# A minibinder for a Capnocytophaga canimorsus peptidyl-prolyl isomerase

The target is a peptidyl-prolyl cis-trans isomerase from Capnocytophaga canimorsus.

Target sequence: MNTYVDSEHGFKYHYIRQNPEATYTAKFGDIVTYTYGITNLEGKTIYEITPTPLVYYVDKEELFYGLRTALKILKENETARFFFPSEIAFGYHGDKNKIGSNQPIIVEVTVLKIEKEEKSTSENQQ

Starting binder sequence: DMTEKELKKEFKKTLKKLAKKAKLSKKEVKRYLPSFDAAHAAGGKRGQRQAIRYLKRKIKELE

Predicted structure:
Amino acid sequence: MNTYVDSEHGFKYHYIRQNPEATYTAKFGDIVTYTYGITNLEGKTIYEITPTPLVYYVDKEELFYGLRTALKILKENETARFFFPSEIAFGYHGDKNKIGSNQPIIVEVTVLKIEKEEKSTSENQQ
Amino acid sequence: DMTEKELKKEFKKTLKKLAKKAKLSKKEVKRYLPSFDAAHAAGGKRGQRQAIRYLKRKIKELE
């Protein structure tokens, strides 16, 4: 089912798998565990989806804007395919590897786990 | 503080150790191989270090 959503961030996406039981999306300081892959607009693989999860500390670390935003849209155990124009992906410079200048991409993202920032942190533990 | 070249060497070494200890099939190893480049695309060297750390954690779970 390809129900496209127009985001307010200049891209479209559609869910591959939704988790209707979840209601929480990641906030500043939360820890998101995810996997992803990238294709061009014709669907040709640029970076394969792999079983090795990655971790993102929300808004405490740099990621390209589209991925950073996608990780705050998806709930735990959701998968979606995001259509990013180059301006919210790797832009004019590309990634200096497989993604060239001004290249739009399709990114499939799965959020495996969202961990809320530790609430018991004292001032001495900053 | 490792260079990308050093990180790539460490990744391959760690994957080889995991494959031996976990008795991974060729198919399973092949699925891990691309993760180094994908991790770099997301978070640079930090992403590559995360990929290595994940493999080391899986090895430790078998010890």

Nothing here is measured experimentally: all structures and binding effects are computational predictions.

## 1. A38S and A39Q

Here A38S and A39Q are examined, and predicted binding is greatly diminished relative to the reference, meaning the best design so far. In the binder's second helix, the backbone of A38 hydrogen-bonds to target Y36, while A39 rests against target L54. The variant has no reliable pose. Larger, polar side chains may suit this hydrophobic spot poorly, but the starting design remains the reference without either being singled out.

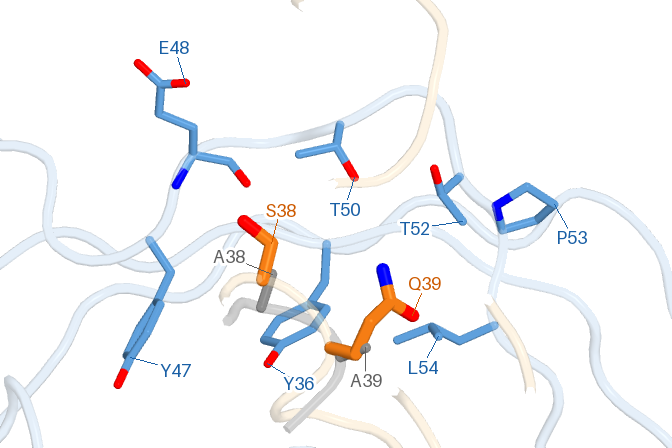
A38S and A39Q overlaid on the earlier pose near target Y36 and L54, with old side chains gray, new ones orange and target residues blue. Throughout, dashed lines are the polar contacts of just the one model drawn; the text counts only contacts that most of the models share.

## 2. A42V and G43S

A42V with G43S is likely beneficial for binding, and both are carried forward. At the end of helix 2, A42 lies against target Y36 and hydrogen-bonds to it through its backbone. V42 gives up that bond but also reaches target L67. In the adjoining loop, S43 grazes target Y34 as well as L63, which G43 already brushes.

Further back, binder S35 trades packing on target T50 for a hydrogen bond, while binder P34 and D37 lose packing on target E48 and Y47, respectively. The gain cannot be assigned to either replacement alone.

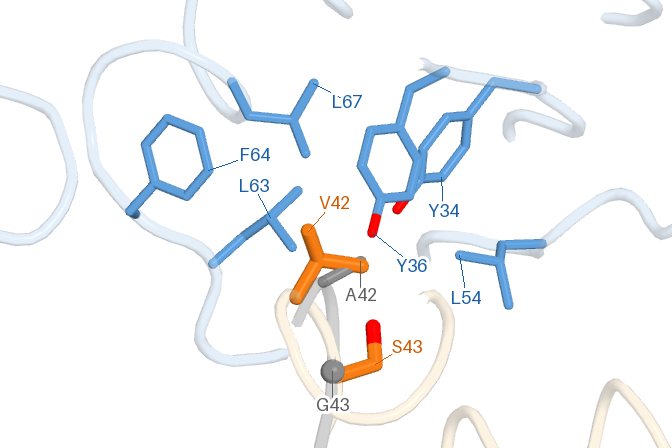
A42V and G43S beside target Y34, Y36, L63 and L67.

## 3. A39E

Relative to the reference, A39E greatly weakens the predicted association and is dropped. A39 only skims target Y36 and L54, and with glutamate the binder finds no dependable placement. In this setting, a long, charged side chain may lack room or a well-placed polar partner.

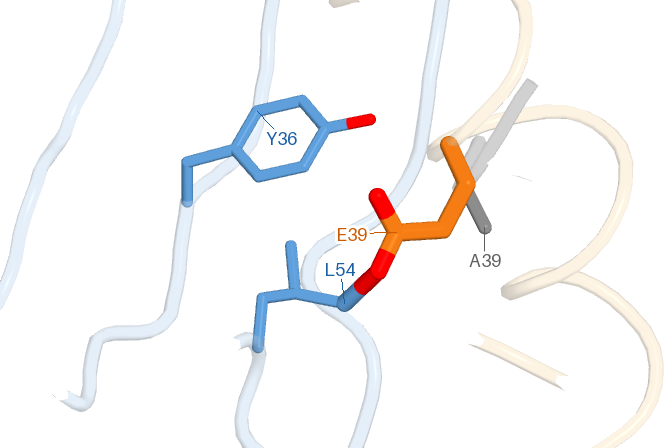
A39E next to target Y36 and L54.

## 4. S35M and D37E

Applied to this binder, S35M and D37E are predicted to be highly detrimental, so neither is kept. S35 hydrogen-bonds to target T50 and T52, which a methionine side chain cannot do in the same way. D37 makes only glancing contact with target Y47 and N97. The variant's pose is too uncertain to show whether the longer side chains offer anything in return.

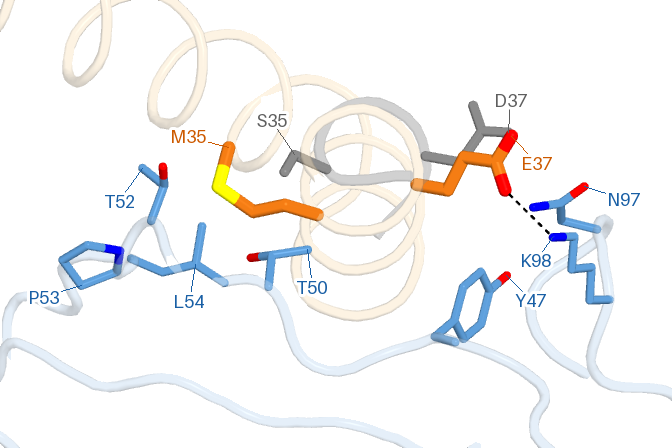
S35M and D37E among target Y47, T50, T52, N97 and K98.

## 5. A39L and R46A

Here A39L and R46A are examined. Modelled binding falls sharply, no credible pose emerges, and the reference stands. Leucine adds bulk near target Y36 and L54, while alanine removes the salt bridge from binder R46, in helix 3, to target E61. Either crowding or the missing charge could be responsible.

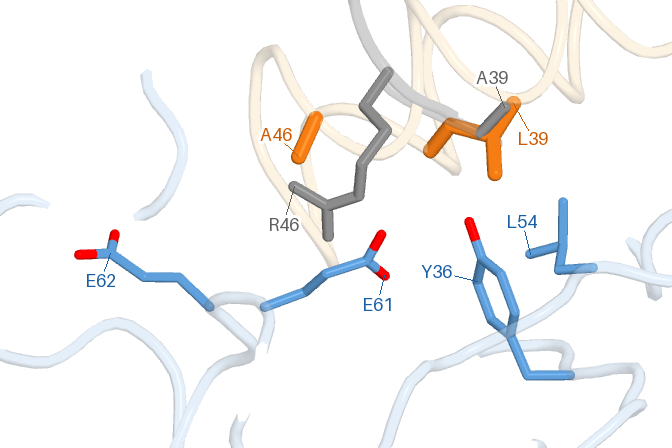
A39L and R46A with target Y36, L54 and E61.

## 6. R31P, Y32R, S35N and D37S

This set, R31P, Y32R, S35N and D37S, is likely very detrimental to binding and is discarded. Binder R31 and Y32 flank target P51, S35 bonds to target T50 and T52, and D37 lies at the fringe of the interface. Proline can disrupt a helix, and arginine lacks the ring that tyrosine offers to P51, but without a trustworthy pose these explanations remain guesses.

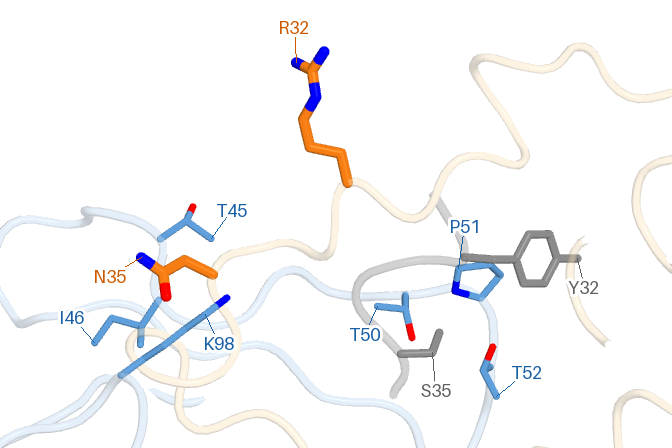
S35N and Y32R overlaid on the earlier pose near target T50, P51 and T52.

## 7. P34S

Relative to the reference, P34S severely weakens the computed association and is not retained. The P34 ring sits against target T50, and the serine variant has no settled pose. Serine offers less nonpolar surface and frees the backbone, apparently without compensation from the present neighbors.

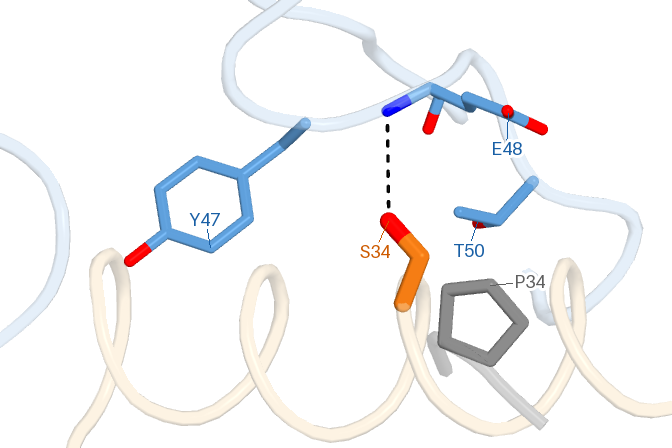
P34S beside target Y47, E48 and T50.

## 8. R31W, P34Q, A38G and A41I

Applied together, R31W, P34Q, A38G and A41I are predicted to be strongly detrimental, leaving the reference unchanged. In the reference, these helix 2 residues meet target P51, T50, Y36 and Y47, respectively. Glycine removes the methyl group lying on Y36 and tends to loosen a helix, while tryptophan and isoleucine demand more space. No reliable complex is available to separate these effects.

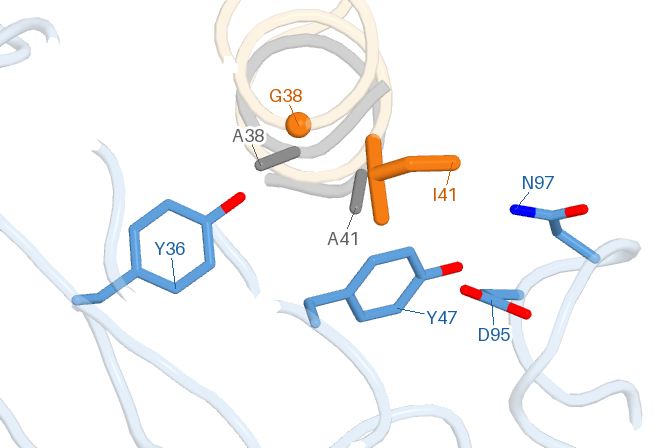
A41I and A38G near target Y36, Y47, D95 and N97.

## 9. S35D and R46W

Here S35D and R46W are examined. Predicted binding is much diminished, with no convincing pose, and both are dropped. Aspartate puts a charge where serine bonds to target T50 and T52, and cannot donate a hydrogen bond as the hydroxyl can. Tryptophan forfeits the salt bridge to target E61. Either change could contribute.

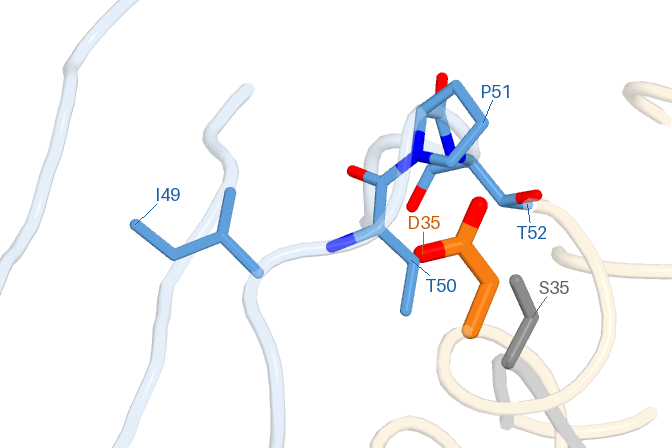
S35D overlaid on the earlier pose beside target T50, P51 and T52.

## 10. P34S, S35M, D37E and A39E

The combination of P34S, S35M, D37E and A39E is likely beneficial for binding and becomes the reference. S34 exchanges proline's contact with target T50 for a hydrogen bond to the backbone of target E48. M35 abandons serine's hydrogen bonds and lies across target T50, P51 and T52. E37 reaches further than aspartate, resting on target Y47, hydrogen-bonding to N97 and forming a salt bridge with K98. E39 turns a marginal contact into hydrogen bonding with target Y36 and packing on L54.

Elsewhere, binder R31 gains a salt bridge to target E48 and a bond to the I49 backbone. Binder A38 takes over from A41 against target Y47, while binder Q50 and Y54 lose packing on target V55 and P53.

All these replacements score badly in variants 3, 4 and 7, so they appear to depend on one another. Perhaps together they let helix 2 seat differently, with M35 covering the T50 surface that P34 vacates.

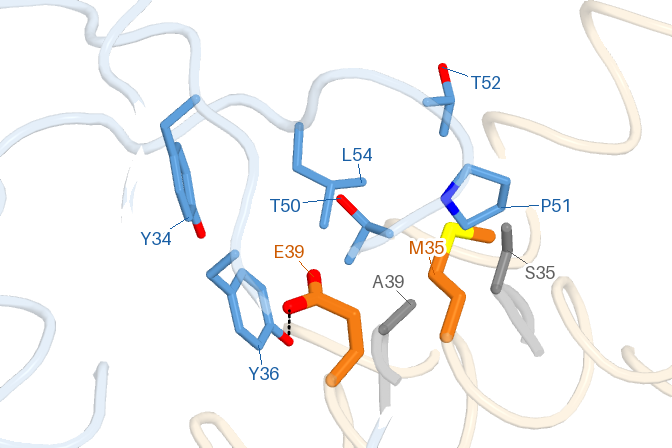
S35M and A39E against target Y36, T50, P51, T52 and L54.

## 11. E39A and Y54F

Relative to the reference, E39A with Y54F greatly weakens the predicted association, and neither is kept. Alanine removes the carboxylate near target Y36. In helix 3, phenylalanine removes the hydroxyl from binder Y54, which hydrogen-bonds to target T52. The variant cannot be placed with confidence, and either loss might explain that.

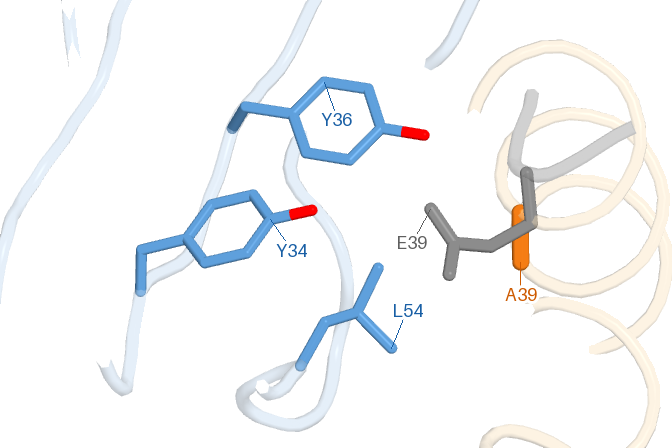
E39A near target Y34, Y36 and L54.

## 12. E39I

Applied to this binder, E39I is predicted to be highly detrimental, so glutamate stays. Isoleucine could in principle cover target L54, but its side chain cannot hydrogen-bond to target Y36, and no dependable pose results. With helix 2 in its present form, the site seems to need glutamate's polar tip or its flexible, unbranched stem.

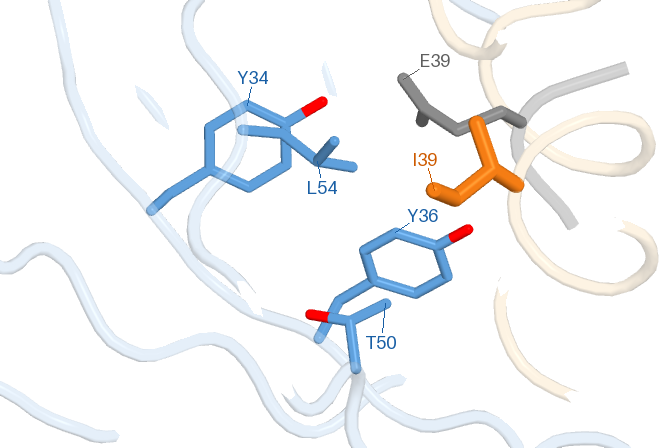
E39I beside target Y36 and L54.

## 13. E37Y

Here E37Y is examined. Modelled binding is diminished, and E37 is retained. Glutamate engages target Y47, N97 and K98, whereas tyrosine makes no lasting target contact and the binder adopts a different pose. This suggests that the charge and reach of E37 help hold the helix in position.

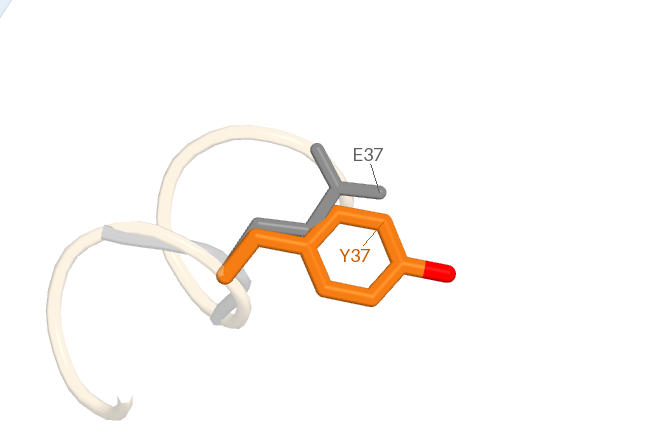
E37Y with the old binder overlaid on the new pose, where no target residue is close enough to be drawn.

## 14. E37A, A38Y, V42L and R46Q

Together, E37A, A38Y, V42L and R46Q are likely very detrimental to binding and are discarded. The set removes the salt bridges to target K98 and E61. It also enlarges binder A38, tucked against target Y36 and Y47, and V42, which now meets target Y36, L63, F64 and L67. Lost charge pairing and crowding are both plausible, but the pose is too uncertain to distinguish them.

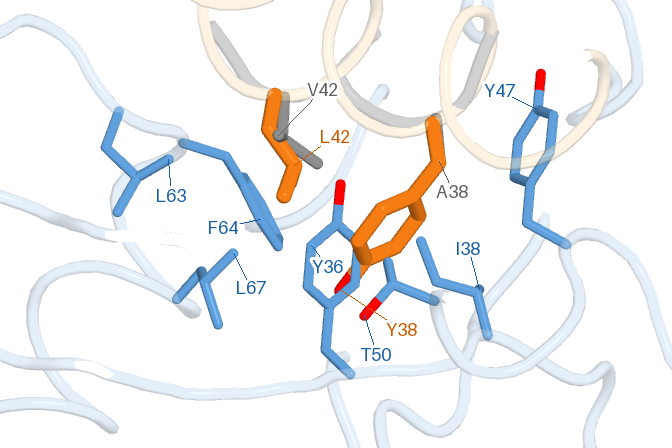
V42L and A38Y overlaid on the earlier pose among target Y36, Y47, L63, F64 and L67.

## 15. Y54V

Relative to the reference, Y54V greatly strengthens the predicted association and is carried forward. Valine keeps tyrosine's packing on target T52 but loses its hydrogen bond, and binder Q50 regains contact with target V55. The smaller side chain may let helix 3 settle more comfortably against that target strand, though these modest contact changes do not fully explain so large a gain. The dispensable hydrogen bond also makes E39A the likelier liability in variant 11.

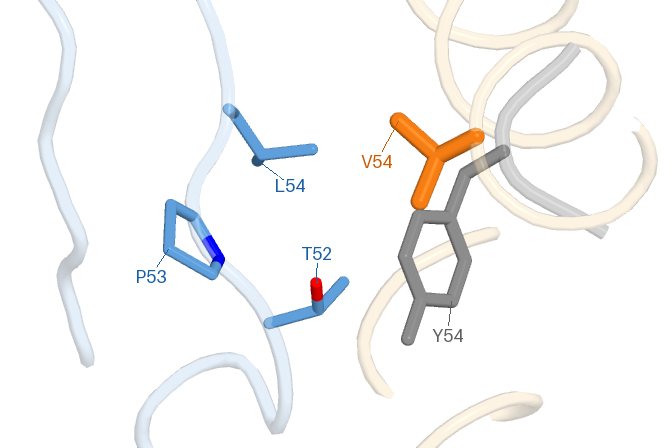
Y54V beside target T52, P53 and L54.

## 16. K23G, E37D, E39A and V42A

Applied to this binder, K23G, E37D, E39A and V42A are predicted to be strongly detrimental, and none is kept. Binder position 23, in a loop, makes no stable target contact with either residue. D37 still rests on target Y47 but no longer engages N97 or K98. A39 loses hydrogen bonding to target Y36 and only skims L54. A42 keeps target Y36 and the backbone bond to F64, but sheds packing on L63, F64 and L67.

Binder M35, A41 and R46 also lose contacts with target T52, D95 and V55, respectively. The shorter side chains seem to loosen the whole interface.

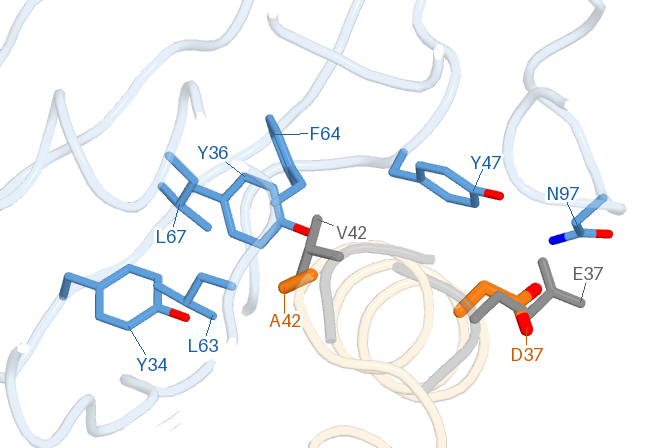
V42A and E37D with target Y36, Y47, L63, F64, L67 and N97.

## 17. K30E, Y32L, M35P and E39D

Here K30E, Y32L, M35P and E39D are examined. Predicted binding drops steeply, no reliable pose is found, and the reference holds. K30 has no persistent target partner, but Y32 lies on target P51 and M35 spans target T50, P51, T52 and L54. Proline would shrink that coverage and could distort helix 2, while aspartate at 39 may fall short of target Y36.

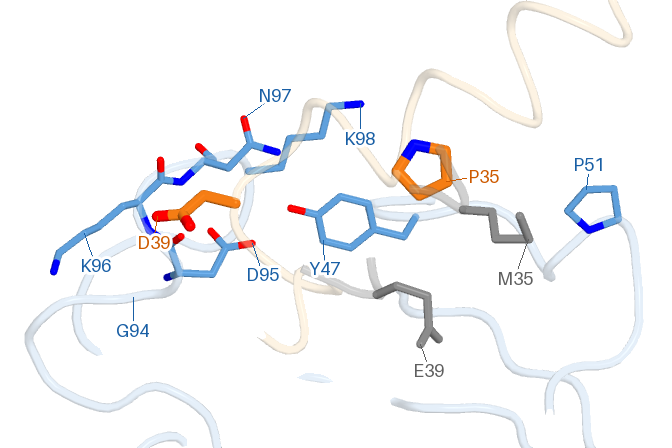
E39D and M35P overlaid on the earlier pose, with target Y47, P51, D95, N97 and K98.

## 18. V42A

V42A is likely about neutral for binding, and the reference keeps valine. Alanine loses contact with target Y36, L63 and L67, yet still touches F64 and preserves the backbone-to-backbone hydrogen bond with it. Backbone placement may therefore matter more here than side-chain size. The large loss in variant 16 probably arises from its other replacements or their combination.

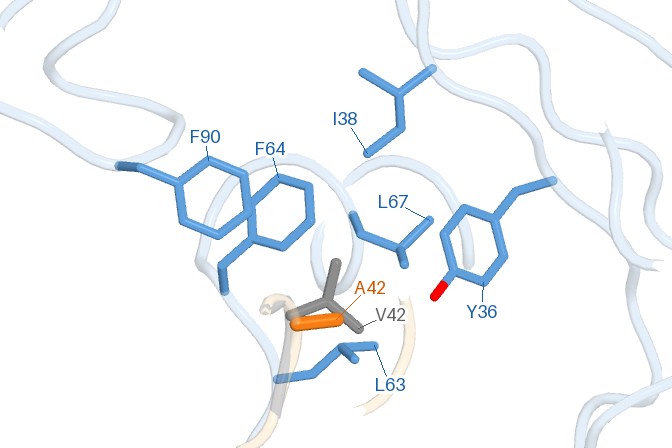
V42A among target Y36, L63, F64 and L67.

## 19. A41M and R46N

Relative to the reference, A41M with R46N weakens the predicted association, and neither is adopted. M41 keeps alanine's contacts with target F90 and D95 and extends to I38, Y47 and I99. N46, however, only brushes target E61, losing arginine's salt bridge and its bond to the target V55 backbone. Binder R31 and S34 gain packing on target E48, but the R31 salt bridge disappears. The lost polar contacts may outweigh the added packing, although methionine is not tested alone.

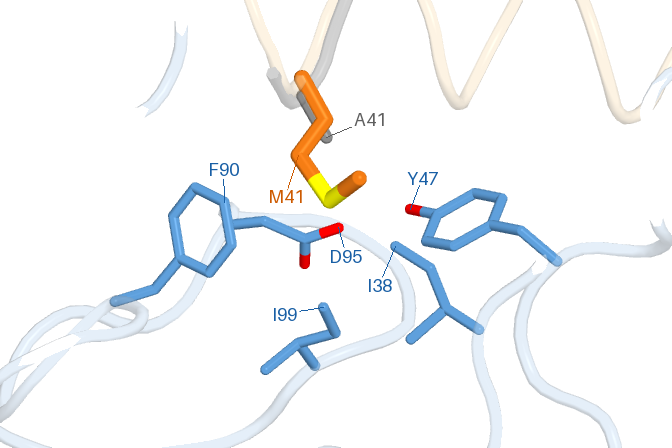
A41M among target I38, Y47, F90, D95 and I99.

## The best design and what the target favors

Variant 15 is the best design, with a confidently modelled interface and far better predicted binding than the start. It carries P34S, S35M, D37E, A39E, A42V, G43S and Y54V.

Final binder sequence: DMTEKELKKEFKKTLKKLAKKAKLSKKEVKRYLSMFEAEHAVSGKRGQRQAIRVLKRKIKELE

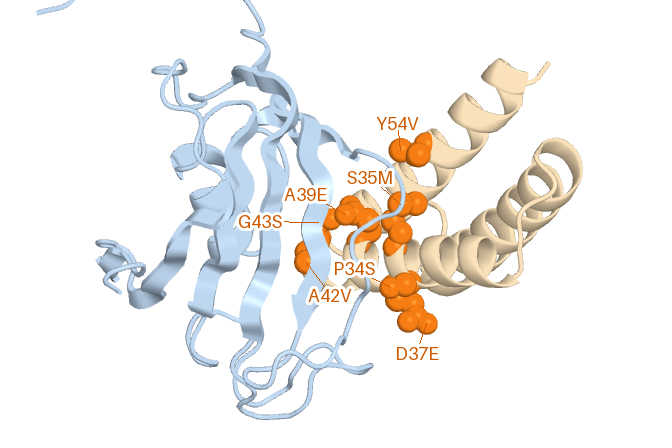
The final complex, with the target pale blue, the binder pale orange and side chains that differ from the start as orange spheres.

The predictions favor an interface carried by binder helix 2, with S34, M35, E37 and E39 kept as a set. These supply a small polar group at the target E48 backbone, a flexible nonpolar chain across target T50 to L54, and long acidic side chains reaching target N97, K98 and Y36. Binder R31 and Y32 support them around target E48 and P51.

Position 38 appears best left as alanine against target Y36 and Y47, although it is never changed alone, and enlarging A41 shows no benefit in the combinations tried. Position 42 accepts valine or alanine, both keeping the backbone bond to target F64. In helix 3, the models favor arginine at 46 for target E61, with Q50 against target V55 and a compact valine at 54 against target T52.

The predictions argue against shortening the glutamates or making them hydrophobic, removing the charge at 46, and adding prolines to helix 2. They also caution against judging a design by added contacts, or dismissing a replacement before trying it with different neighbors.